User: What is the target, and where does the binder sit?

Advisor: It is an LTXXQ motif family protein from Alphaproteobacteria, possibly just one domain. The binder, an antibody Fv, sits against its helices. The structures and binding effects discussed here are plausible, but all are computed rather than measured.

User: Here are the sequences, with each antibody chain numbered sequentially.

Target: MTRSPERQALLFRMEEARRQTQRQLDMIDRQITAKMTALVPSLGRRRSGYRRGKPPAPEAFLARYRSSLAAITAERQPEIDALARKLTRQEAAIAAFQARPEFNASARGPERECRHHRRERSAP

Starting design: VH: QVQLLESGGGLVQPGGSLRLSCAASGFDFSSRDMSWVRQAPGKGLEWVSGIKKGSGSTYYADSVKGRFTISRDNSKNTLYLQMNSLRAEDTAVYYCARIYSLEILGYAIAYWGQGTLVTVSS VL: QSVLTQPPSASGTPGQRVTISCSGSSSNIDFYGASWYQQLPGTAPKLLIYKGDTRASGVPDRFSGSKSGTSASLAISGLQSEDEADYYCSAKDFFTKLWVFGGGTKLTVL

The two are predicted to dock like this:
């Protein structure tokens, strides 16, 4: 049985809204990535270690990188959390809409694992 | 609604070539990192190659570097793996995979196709 | 080349808790955390845990992940017969940008 044009149009708008929310999260990730990329040269500099002819300790670099990422992410955390909650609600609404028996032959494809990347608890 | 559909597997002789395709739907393909992961019969998972979103950088496992080429056509929502100079040890099921890759949300191989079998045998 | 180290097998009885270990390095597991995958016989892998301790959507609470330094752990509490599967850990390396998998652990429910 074919679904009505109105039902298909509503589903399209719901999916479009979800995609817009995802693009906002992707934009924040790009902004944080750009800040981290700009920081990398300063995180790698080690006056004493480097001048003794030995490479910087990888663990020390990684610790500094992680610390800077946490600080930068914390400034955006309320916005990230709000978008993640919104995305979760949107995905649940789409799933519920598509689960109505008279208009849907089957469930979505694989499980919704990708959605957990957008959950409100994305940061501790 | 996310779907990854692999094709192009088959039987090929050592030294031969195959091109795998993965048709993607249900998401914004161009905005996602993608990978190929393989599994030899009765063996574990091995990551093969990855390509970043957009027209992005490519990465290869040492075992395939120089022989395999990953590419994408964002206008066709299709991921490719060109496999050259095939060896018996390349025999495996090849999975197309969508990578979740965010600095703030972490990294995962979030969606997997059902795989396509490549057999390299004389 | 670089692989993550897992025990080849694990077992338990229904209702018990089973833990599967995964050993890596400072640039992979310690940095990004591990992700964990369940592979039921004849099926594609399924994401269970990522970022070390975050459950994927739809994964029961009885699956949990943790990490300590360069090691990660998957715990399955309240073990059920349908948990019998192969389990893989994976991590991305910060420097190389490559992913690596563990060798897999075959879980038997007795």
């Amino acid at each position: 049985m074919t679904r009505s044009p109105e039902r298909q149009a509503l589903l399209f708008r719901m999916e479009e809204a979800r995609r817009q929310t995802q693009r906002q999260l992707d934009m924040i990730d790009r902004q944080i990535t750009a800040k981290m990329t700009a920081l990398v040269p300063s995180l790698g500099r080690r006056r004493s270690g480097y001048r003794r002819g030995k490479p910087p300790a990888p663990e020390a670099f990684l610790a500094r990188y992680r610390s800077s990422l946490a600080a930068i992410t914390a400034e955006r955390q309320p916005e990230i959390d709000a978008l993640a909650r919104k995305l979760t609600r949107q995905e649940a609404a789409i799933a519920a809409f598509q689960a109505r028996p008279e208009f849907n032959a089957s469930a979505r494809g694989p499980e919704r694992e990708c959605r957990h990347h957008r959950r409100e608890r994305s940061a501790p | 609604q996310v779907q990854l559909l692999e094709s192009g597997g088959g039987l090929v002789q050592p030294g031969g070539s195959l091109r795998l395709s993965c048709a993607a739907s249900g998401f914004d393909f161009s905005s996602r990192d993608m990978s190929w992961v393989r599994q030899a019969p009765g063996k574990g998972l091995e990551w093969v190659s990855g390509i970043k979103k957009g027209s992005g950088s490519t990465y290869y496992a040492d075992s395939v570097k120089g022989r395999f080429t990953i590419s994408r056509d964002n206008s066709k929502n299709t991921l490719y793996l060109q496999m050259n100079s095939l060896r018996a040890e390349d025999t495996a099921v090849y999975y197309c995979a969508r990578i979740y890759s965010l600095e703030i949300l972490g990294y995962a191989i979030a969606y997997w196709g059902q795989g396509t079998l490549v057999t390299v045998s004389s | 080349q670089s692989v993550l180290t897992q025990p080849p097998s694990a077992s338990g009885t229904p209702g018990q808790r089973v833990t599967i270990s995964c050993s890596g390095s400072s640039s992979n597991i310690d940095f990004y955390g591990a992700s964990w995958y369940q592979q039921l016989p004849g099926t594609a892998p399924k994401l269970l845990i990522y970022k070390g301790d975050t459950r994927a959507s739809g994964v029961p609470d009885r699956f949990s992940g943790s990490k300590s330094g360069t090691s990660a752990s998957l715990a399955i509490s309240g073990l059920q017969s349908e948990d019998e599967a192969d389990y893989y850990c994976s991590a991305k390396d910060f420097f190389t940008k490559l992913w690596v998998f563990g060798g897999g652990t075959k879980l038997t429910v007795l």

Heavy Leu102, in CDR-H3, rests against target Asp29. What does L102N do to predicted binding?

Advisor: Nothing notable; it holds steady. The pose shifts, but asparagine still meets Asp29, so this contact apparently does not require a hydrophobic side chain. The starting design remains the running best.

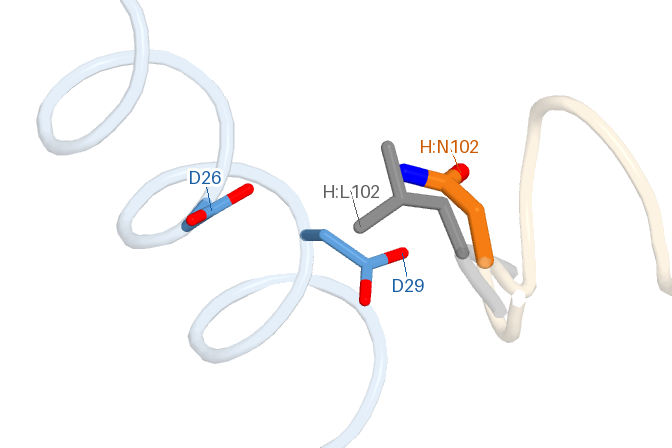
Heavy L102N near target Asp26 and Asp29, with the old side chain gray, the new one orange and target residues blue. Dashes in these pictures mark polar contacts in a single prediction; the text counts only contacts that most of the models share.

User: Heavy Tyr100 grazes target Gln22, and heavy Ala108 has no steady contact. Is the variant with Y100G and A108R predicted to bind worse?

Advisor: No, about equally, and neither replacement is kept. Neither new residue holds a target contact, which may explain the indifference, although heavy Leu102 reaches target Asp26 in a shifted pose.

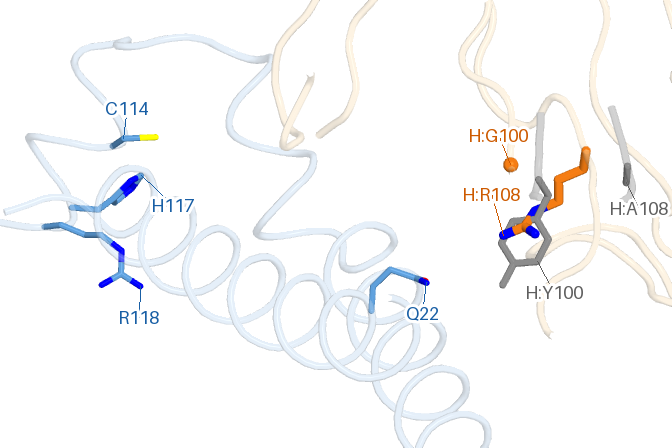
Heavy Y100G and A108R, with target Gln22, Cys114, His117 and Arg118.

User: Light Ser57, in CDR-L2, makes no lasting target contact. Is predicted binding preserved, improved or reduced following S57N?

Advisor: Preserved. In a shifted pose, the asparagine hydrogen-bonds to target Glu91, and light Ser26 to target Glu59. Such peripheral bonds may barely repay the cost of displacing water. The running best stays.

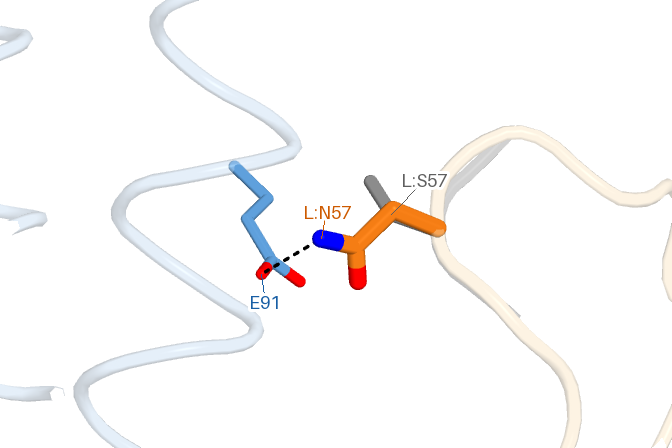
Light S57N near target Glu91, with the old binder laid onto the new pose.

User: Heavy Glu103 hydrogen-bonds to target Tyr65 and, through its backbone, to Asp29. True or false: with E103I, predicted binding falls below that of the running best.

Advisor: False; it is predicted to bind better, and becomes the running best. The pose adjusts, the backbone bond survives, and isoleucine trades the Tyr65 bond for contact with target Leu69. A nonpolar side chain probably suits this spot better than a carboxylate close to acidic Asp29.

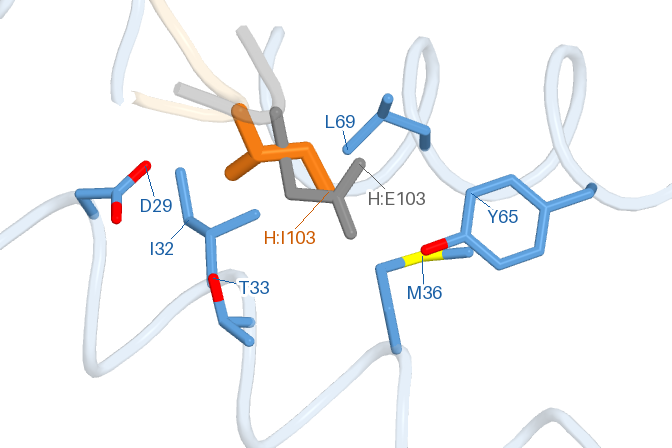
Heavy E103I among target Asp29, Ile32, Tyr65 and Leu69.

User: Neither heavy Phe27, in CDR-H1, nor heavy Tyr100 now touches the target steadily. What is the expected affinity change for F27W with Y100R?

Advisor: A predicted increase, so both carry forward. Neither new residue engages the target, but heavy Ile103 gains target Ile32, heavy Ile104 moves from Ile32 to Leu25, and light Phe31 gains contact with Arg66. The effect may be indirect, through loop shape, and neither replacement can be credited alone.

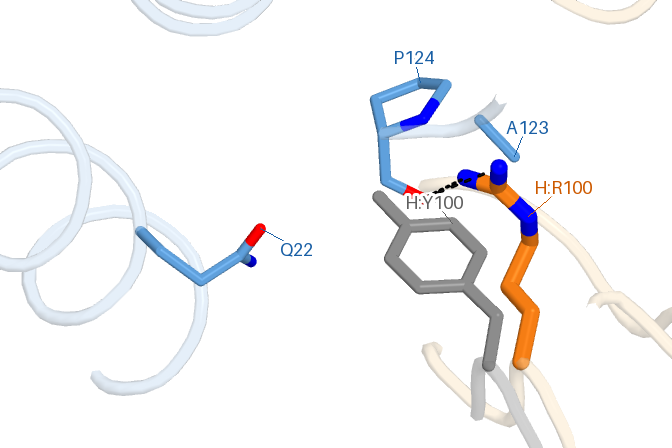
Heavy Y100R, with target Gln22, Ala123 and Pro124.

User: Heavy Arg100 has no steady partner, while heavy Ile104 lies against target Leu25, Ile28, Asp29 and Ile80. Does R100S with I104H leave predicted binding intact?

Advisor: No, it impairs it, and the pair is dropped. Ser100 stays free. In a shifted pose, His104 hydrogen-bonds to target Asp29 and touches Ile32, Thr73 and Ile80, but leaves Leu25 and Ile28. A polar ring may suit this greasy groove poorly, though losing Arg100 could also matter.

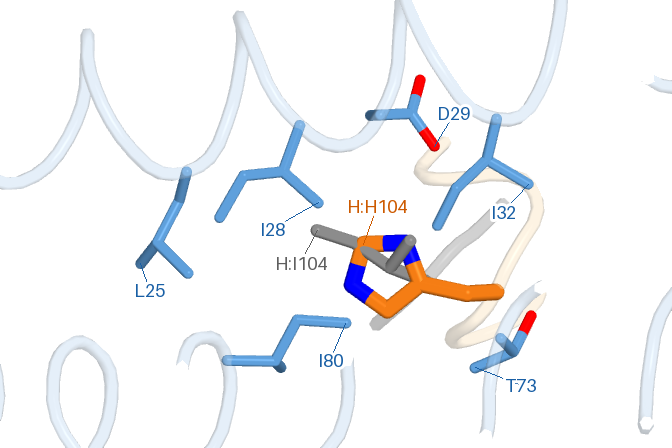
Heavy I104H among target Leu25, Ile28, Asp29, Ile32, Thr73 and Ile80.

User: Heavy Ile103 touches target Ile32 and Leu69 and keeps its backbone bond to Asp29. What does I103S do to predicted binding?

Advisor: It weakens it, so isoleucine stays. Serine holds no contact and the binder shifts: heavy Leu102 leaves target Asp29, and heavy Ile104 leaves Leu25. Heavy Lys53 takes over the salt bridge to target Asp26 from heavy Arg32, which, with heavy Ser31, now meets Gln22. Serine seems too small to anchor the loop.

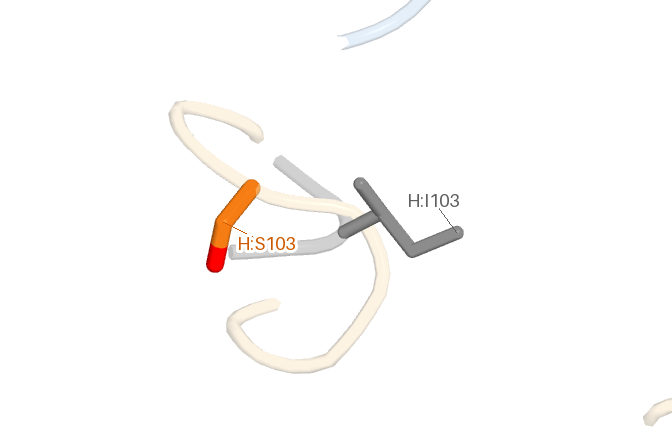
Heavy I103S, with the old binder laid onto the new pose and no target residue close enough to draw.

User: Light Ser27 brushes target Leu62, and light Phe95, in CDR-L3, covers Pro58, Phe61 and Leu62. Is the S27D and F95Y variant expected to bind worse?

Advisor: Yes, the prediction is worse, and neither is kept. Asp27 still only brushes target Leu62, while Tyr95 loses Pro58. Added polarity beside this nonpolar patch may be the cost, but either replacement could be responsible.

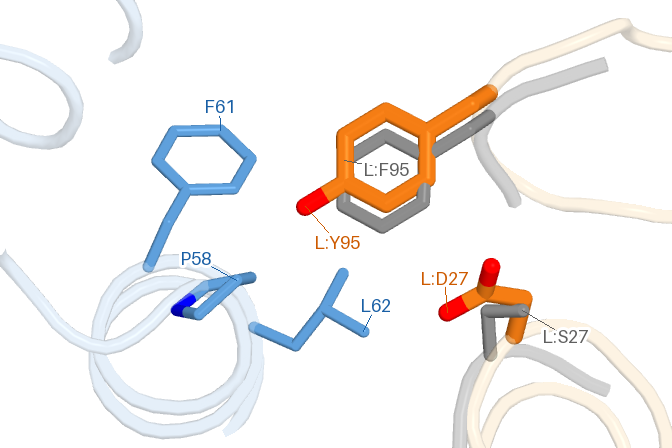
Light F95Y and S27D, with target Pro58, Phe61 and Leu62.

User: Light Phe31 contacts target Leu62, Tyr65 and Arg66; light Phe94 contacts Phe61, Leu62 and Tyr65. Is predicted binding preserved, improved or reduced following F31Y with F94Y?

Advisor: Greatly reduced, so both phenylalanines stay. The pose moves, Tyr31 loses target Arg66, Tyr94 keeps the same neighbors, and heavy Ile104 regains Ile32. These modest changes hardly explain the drop; burying a hydroxyl without a partner, at either position, might.

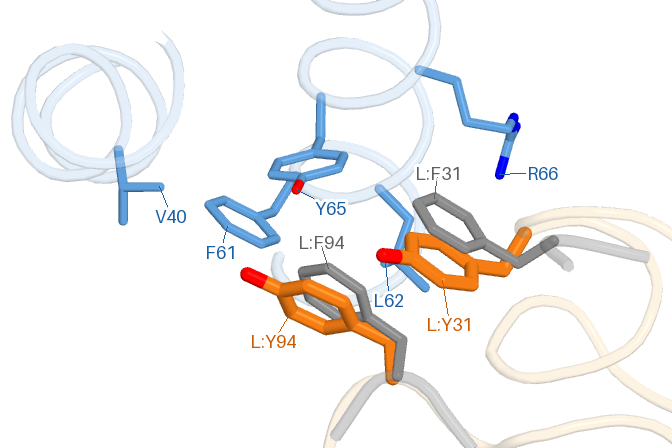
Light F94Y and F31Y, with target Phe61, Leu62, Tyr65 and Arg66.

User: Back to heavy Ile103, lodged by target Asp29, Ile32 and Leu69. True or false: with I103G, the binder is expected to bind less well than the running best.

Advisor: True; it is predicted to bind far less well, and is dropped. No reliable pose emerges, so new contacts cannot be described. Glycine probably both removes the anchor and loosens the loop, consistent with the serine result.

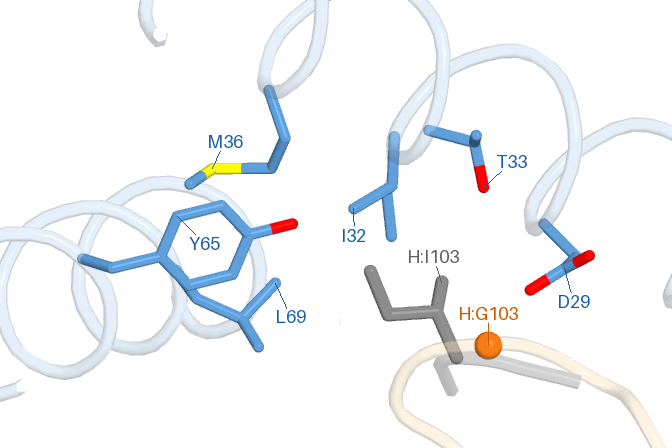
Heavy I103G, with target Asp29, Ile32, Tyr65 and Leu69.

User: Heavy Arg32 forms a salt bridge with target Asp26, and light Ser57 is unengaged. What is the expected affinity change for heavy R32N with light S57R?

Advisor: A predicted decrease, leaving the running best unchanged. Asn32 has no partner, while Arg57 forms a salt bridge with target Glu91. As the pose shifts, heavy Leu102 gains Asp26 and heavy Ile103 loses Ile32. The new bridge may be worth less than the old, though the replacements are not tested separately.

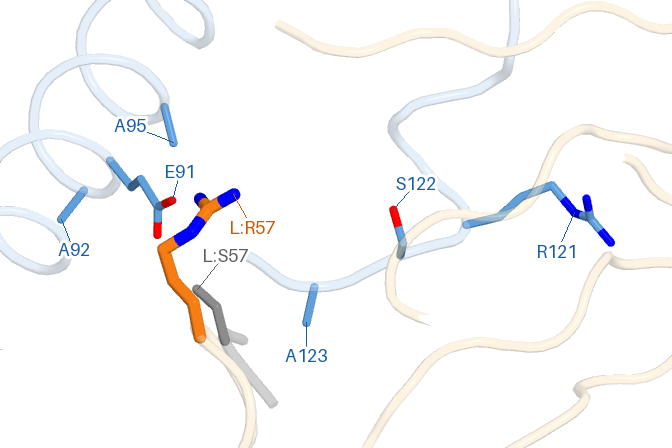
Light S57R, with target Glu91, Ala92 and Ala95.

User: Heavy Leu102 still leans on target Asp29. Does L102H leave predicted binding intact?

Advisor: Yes, and it improves it, giving a new running best. Histidine lies against target Leu25 and Asp29 and hydrogen-bonds to Asp26 and the Leu25 backbone. With the pose adjusted, heavy Leu105 gains target Leu87, while light Phe95 releases Phe61 and Leu62. The ring seems to combine packing with polar bonds that neither leucine nor asparagine makes here.

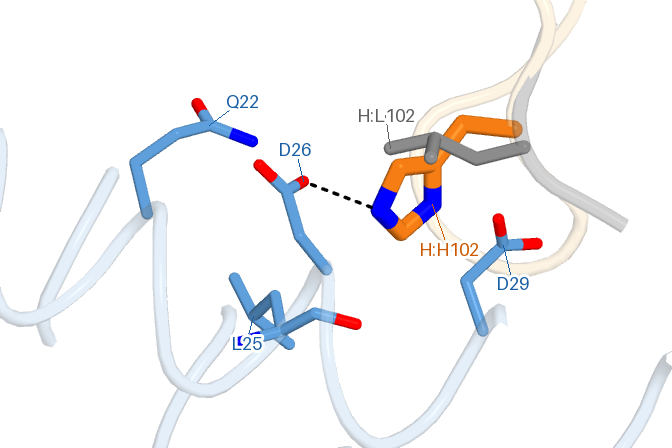
Heavy L102H beside target Gln22, Leu25, Asp26 and Asp29.

User: With heavy His102 bonded to target Leu25 and Asp26 and touching Asp29, what does H102V do to predicted binding?

Advisor: It weakens it sharply, so histidine stays. Valine retains only target Asp29, and in the shifted pose heavy Leu105 loses Leu87. Heavy Ile103 gains Thr33 and light Phe95 regains Leu62, apparently too little to offset the lost hydrogen bonds and packing.

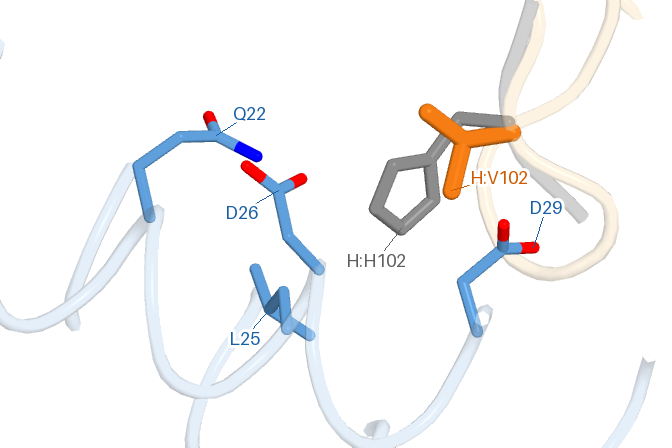
Heavy H102V beside target Gln22, Leu25, Asp26 and Asp29.

User: Heavy Leu105 touches target Leu25 and Leu87, and light Phe94 touches Phe61, Leu62 and Tyr65. Is the variant with heavy L105V and light F94N predicted to bind worse?

Advisor: Yes, much worse, and it is discarded. The prediction settles on no trustworthy pose. Shrinking both side chains plausibly weakens separate hydrophobic patches at once, but the share of each is unknown.

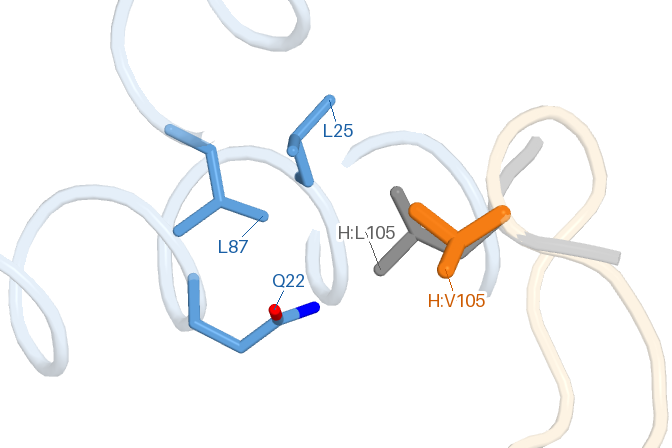
Heavy L105V, with target Gln22, Leu25 and Leu87.

User: Light Asp30, in CDR-L1, holds target Arg66 by a salt bridge and a backbone hydrogen bond. Is predicted binding preserved, improved or reduced following D30V?

Advisor: Preserved, and the running best stands. Valine only skims target Arg66, while light Phe95 regains Leu62. Either the polar bonds contribute little or the recovered packing compensates.

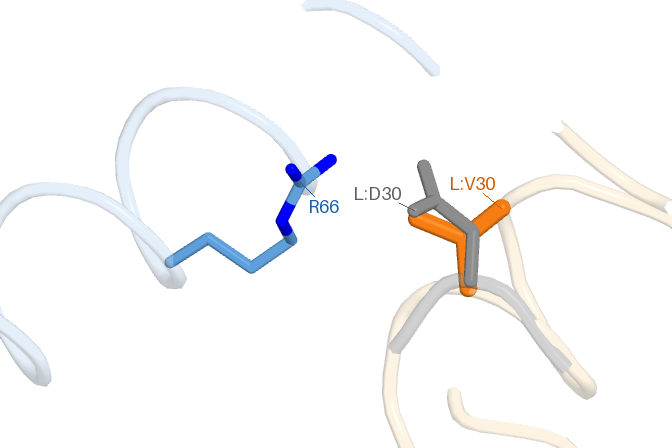
Light D30V beside target Arg66.

User: Heavy Ser101 grazes target Asp29, and light Phe94 sits against Phe61, Leu62 and Tyr65. True or false: with heavy S101I and light F94H, predicted binding no longer matches the running best.

Advisor: True; it is predicted to be far weaker, and neither is kept. Ile101 still only grazes target Asp29, while His94 retains just Leu62. Heavy Ile103 gains Thr33 and light Phe95 regains Leu62. Lost aromatic packing is the likelier cause: every variant replacing light Phe94 fares much worse, although each carries another replacement.

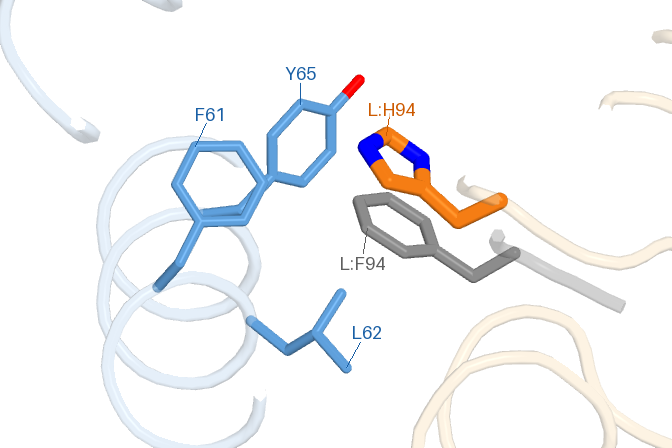
Light F94H, with target Phe61, Leu62 and Tyr65.

User: Which design comes out best overall?

Advisor: The one carrying heavy F27W, Y100R, L102H and E103I. It is predicted to bind far better than the start, with a confidently modelled interface.

Final design: VH: QVQLLESGGGLVQPGGSLRLSCAASGWDFSSRDMSWVRQAPGKGLEWVSGIKKGSGSTYYADSVKGRFTISRDNSKNTLYLQMNSLRAEDTAVYYCARIRSHIILGYAIAYWGQGTLVTVSS VL: QSVLTQPPSASGTPGQRVTISCSGSSSNIDFYGASWYQQLPGTAPKLLIYKGDTRASGVPDRFSGSKSGTSASLAISGLQSEDEADYYCSAKDFFTKLWVFGGGTKLTVL

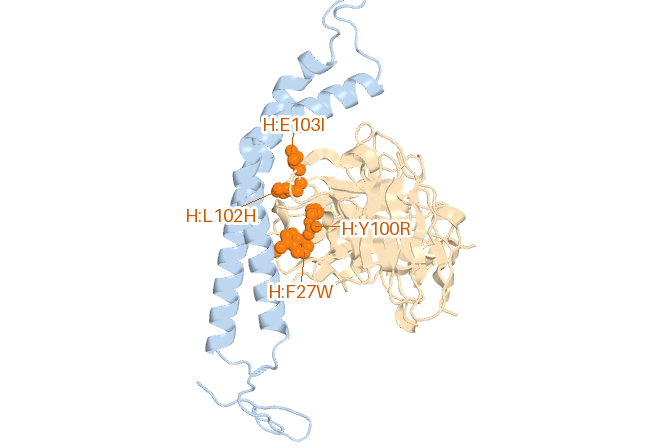
The whole final complex, with the target pale blue, the binder pale orange and side chains that differ from the start as orange spheres.

User: What does this target want from a binder?

Advisor: The predictions favor a hydrophobic CDR-H3 tip with a polar edge. Heavy 102 does best as histidine, bonding to target Asp26 and the Leu25 backbone. Heavy 103 favors a bulky nonpolar residue against Ile32 and Leu69, with its backbone bonded to Asp29. With less certainty, since they change only in pairs, heavy Ile104 and Leu105 suit the groove lined by target Leu25, Ile28, Ile80 and Leu87, and heavy Arg32 is worth keeping near Asp26.

On the light chain, the predictions favor phenylalanines at 31, 94 and 95, along the target helix spanning Pro58 to Arg66. Light Asp30 appears dispensable, and reaching target Glu91 brings no evident gain. They argue against valine at heavy 102, serine or glycine at heavy 103 and, more tentatively, smaller or more polar side chains at the other hydrophobic contacts.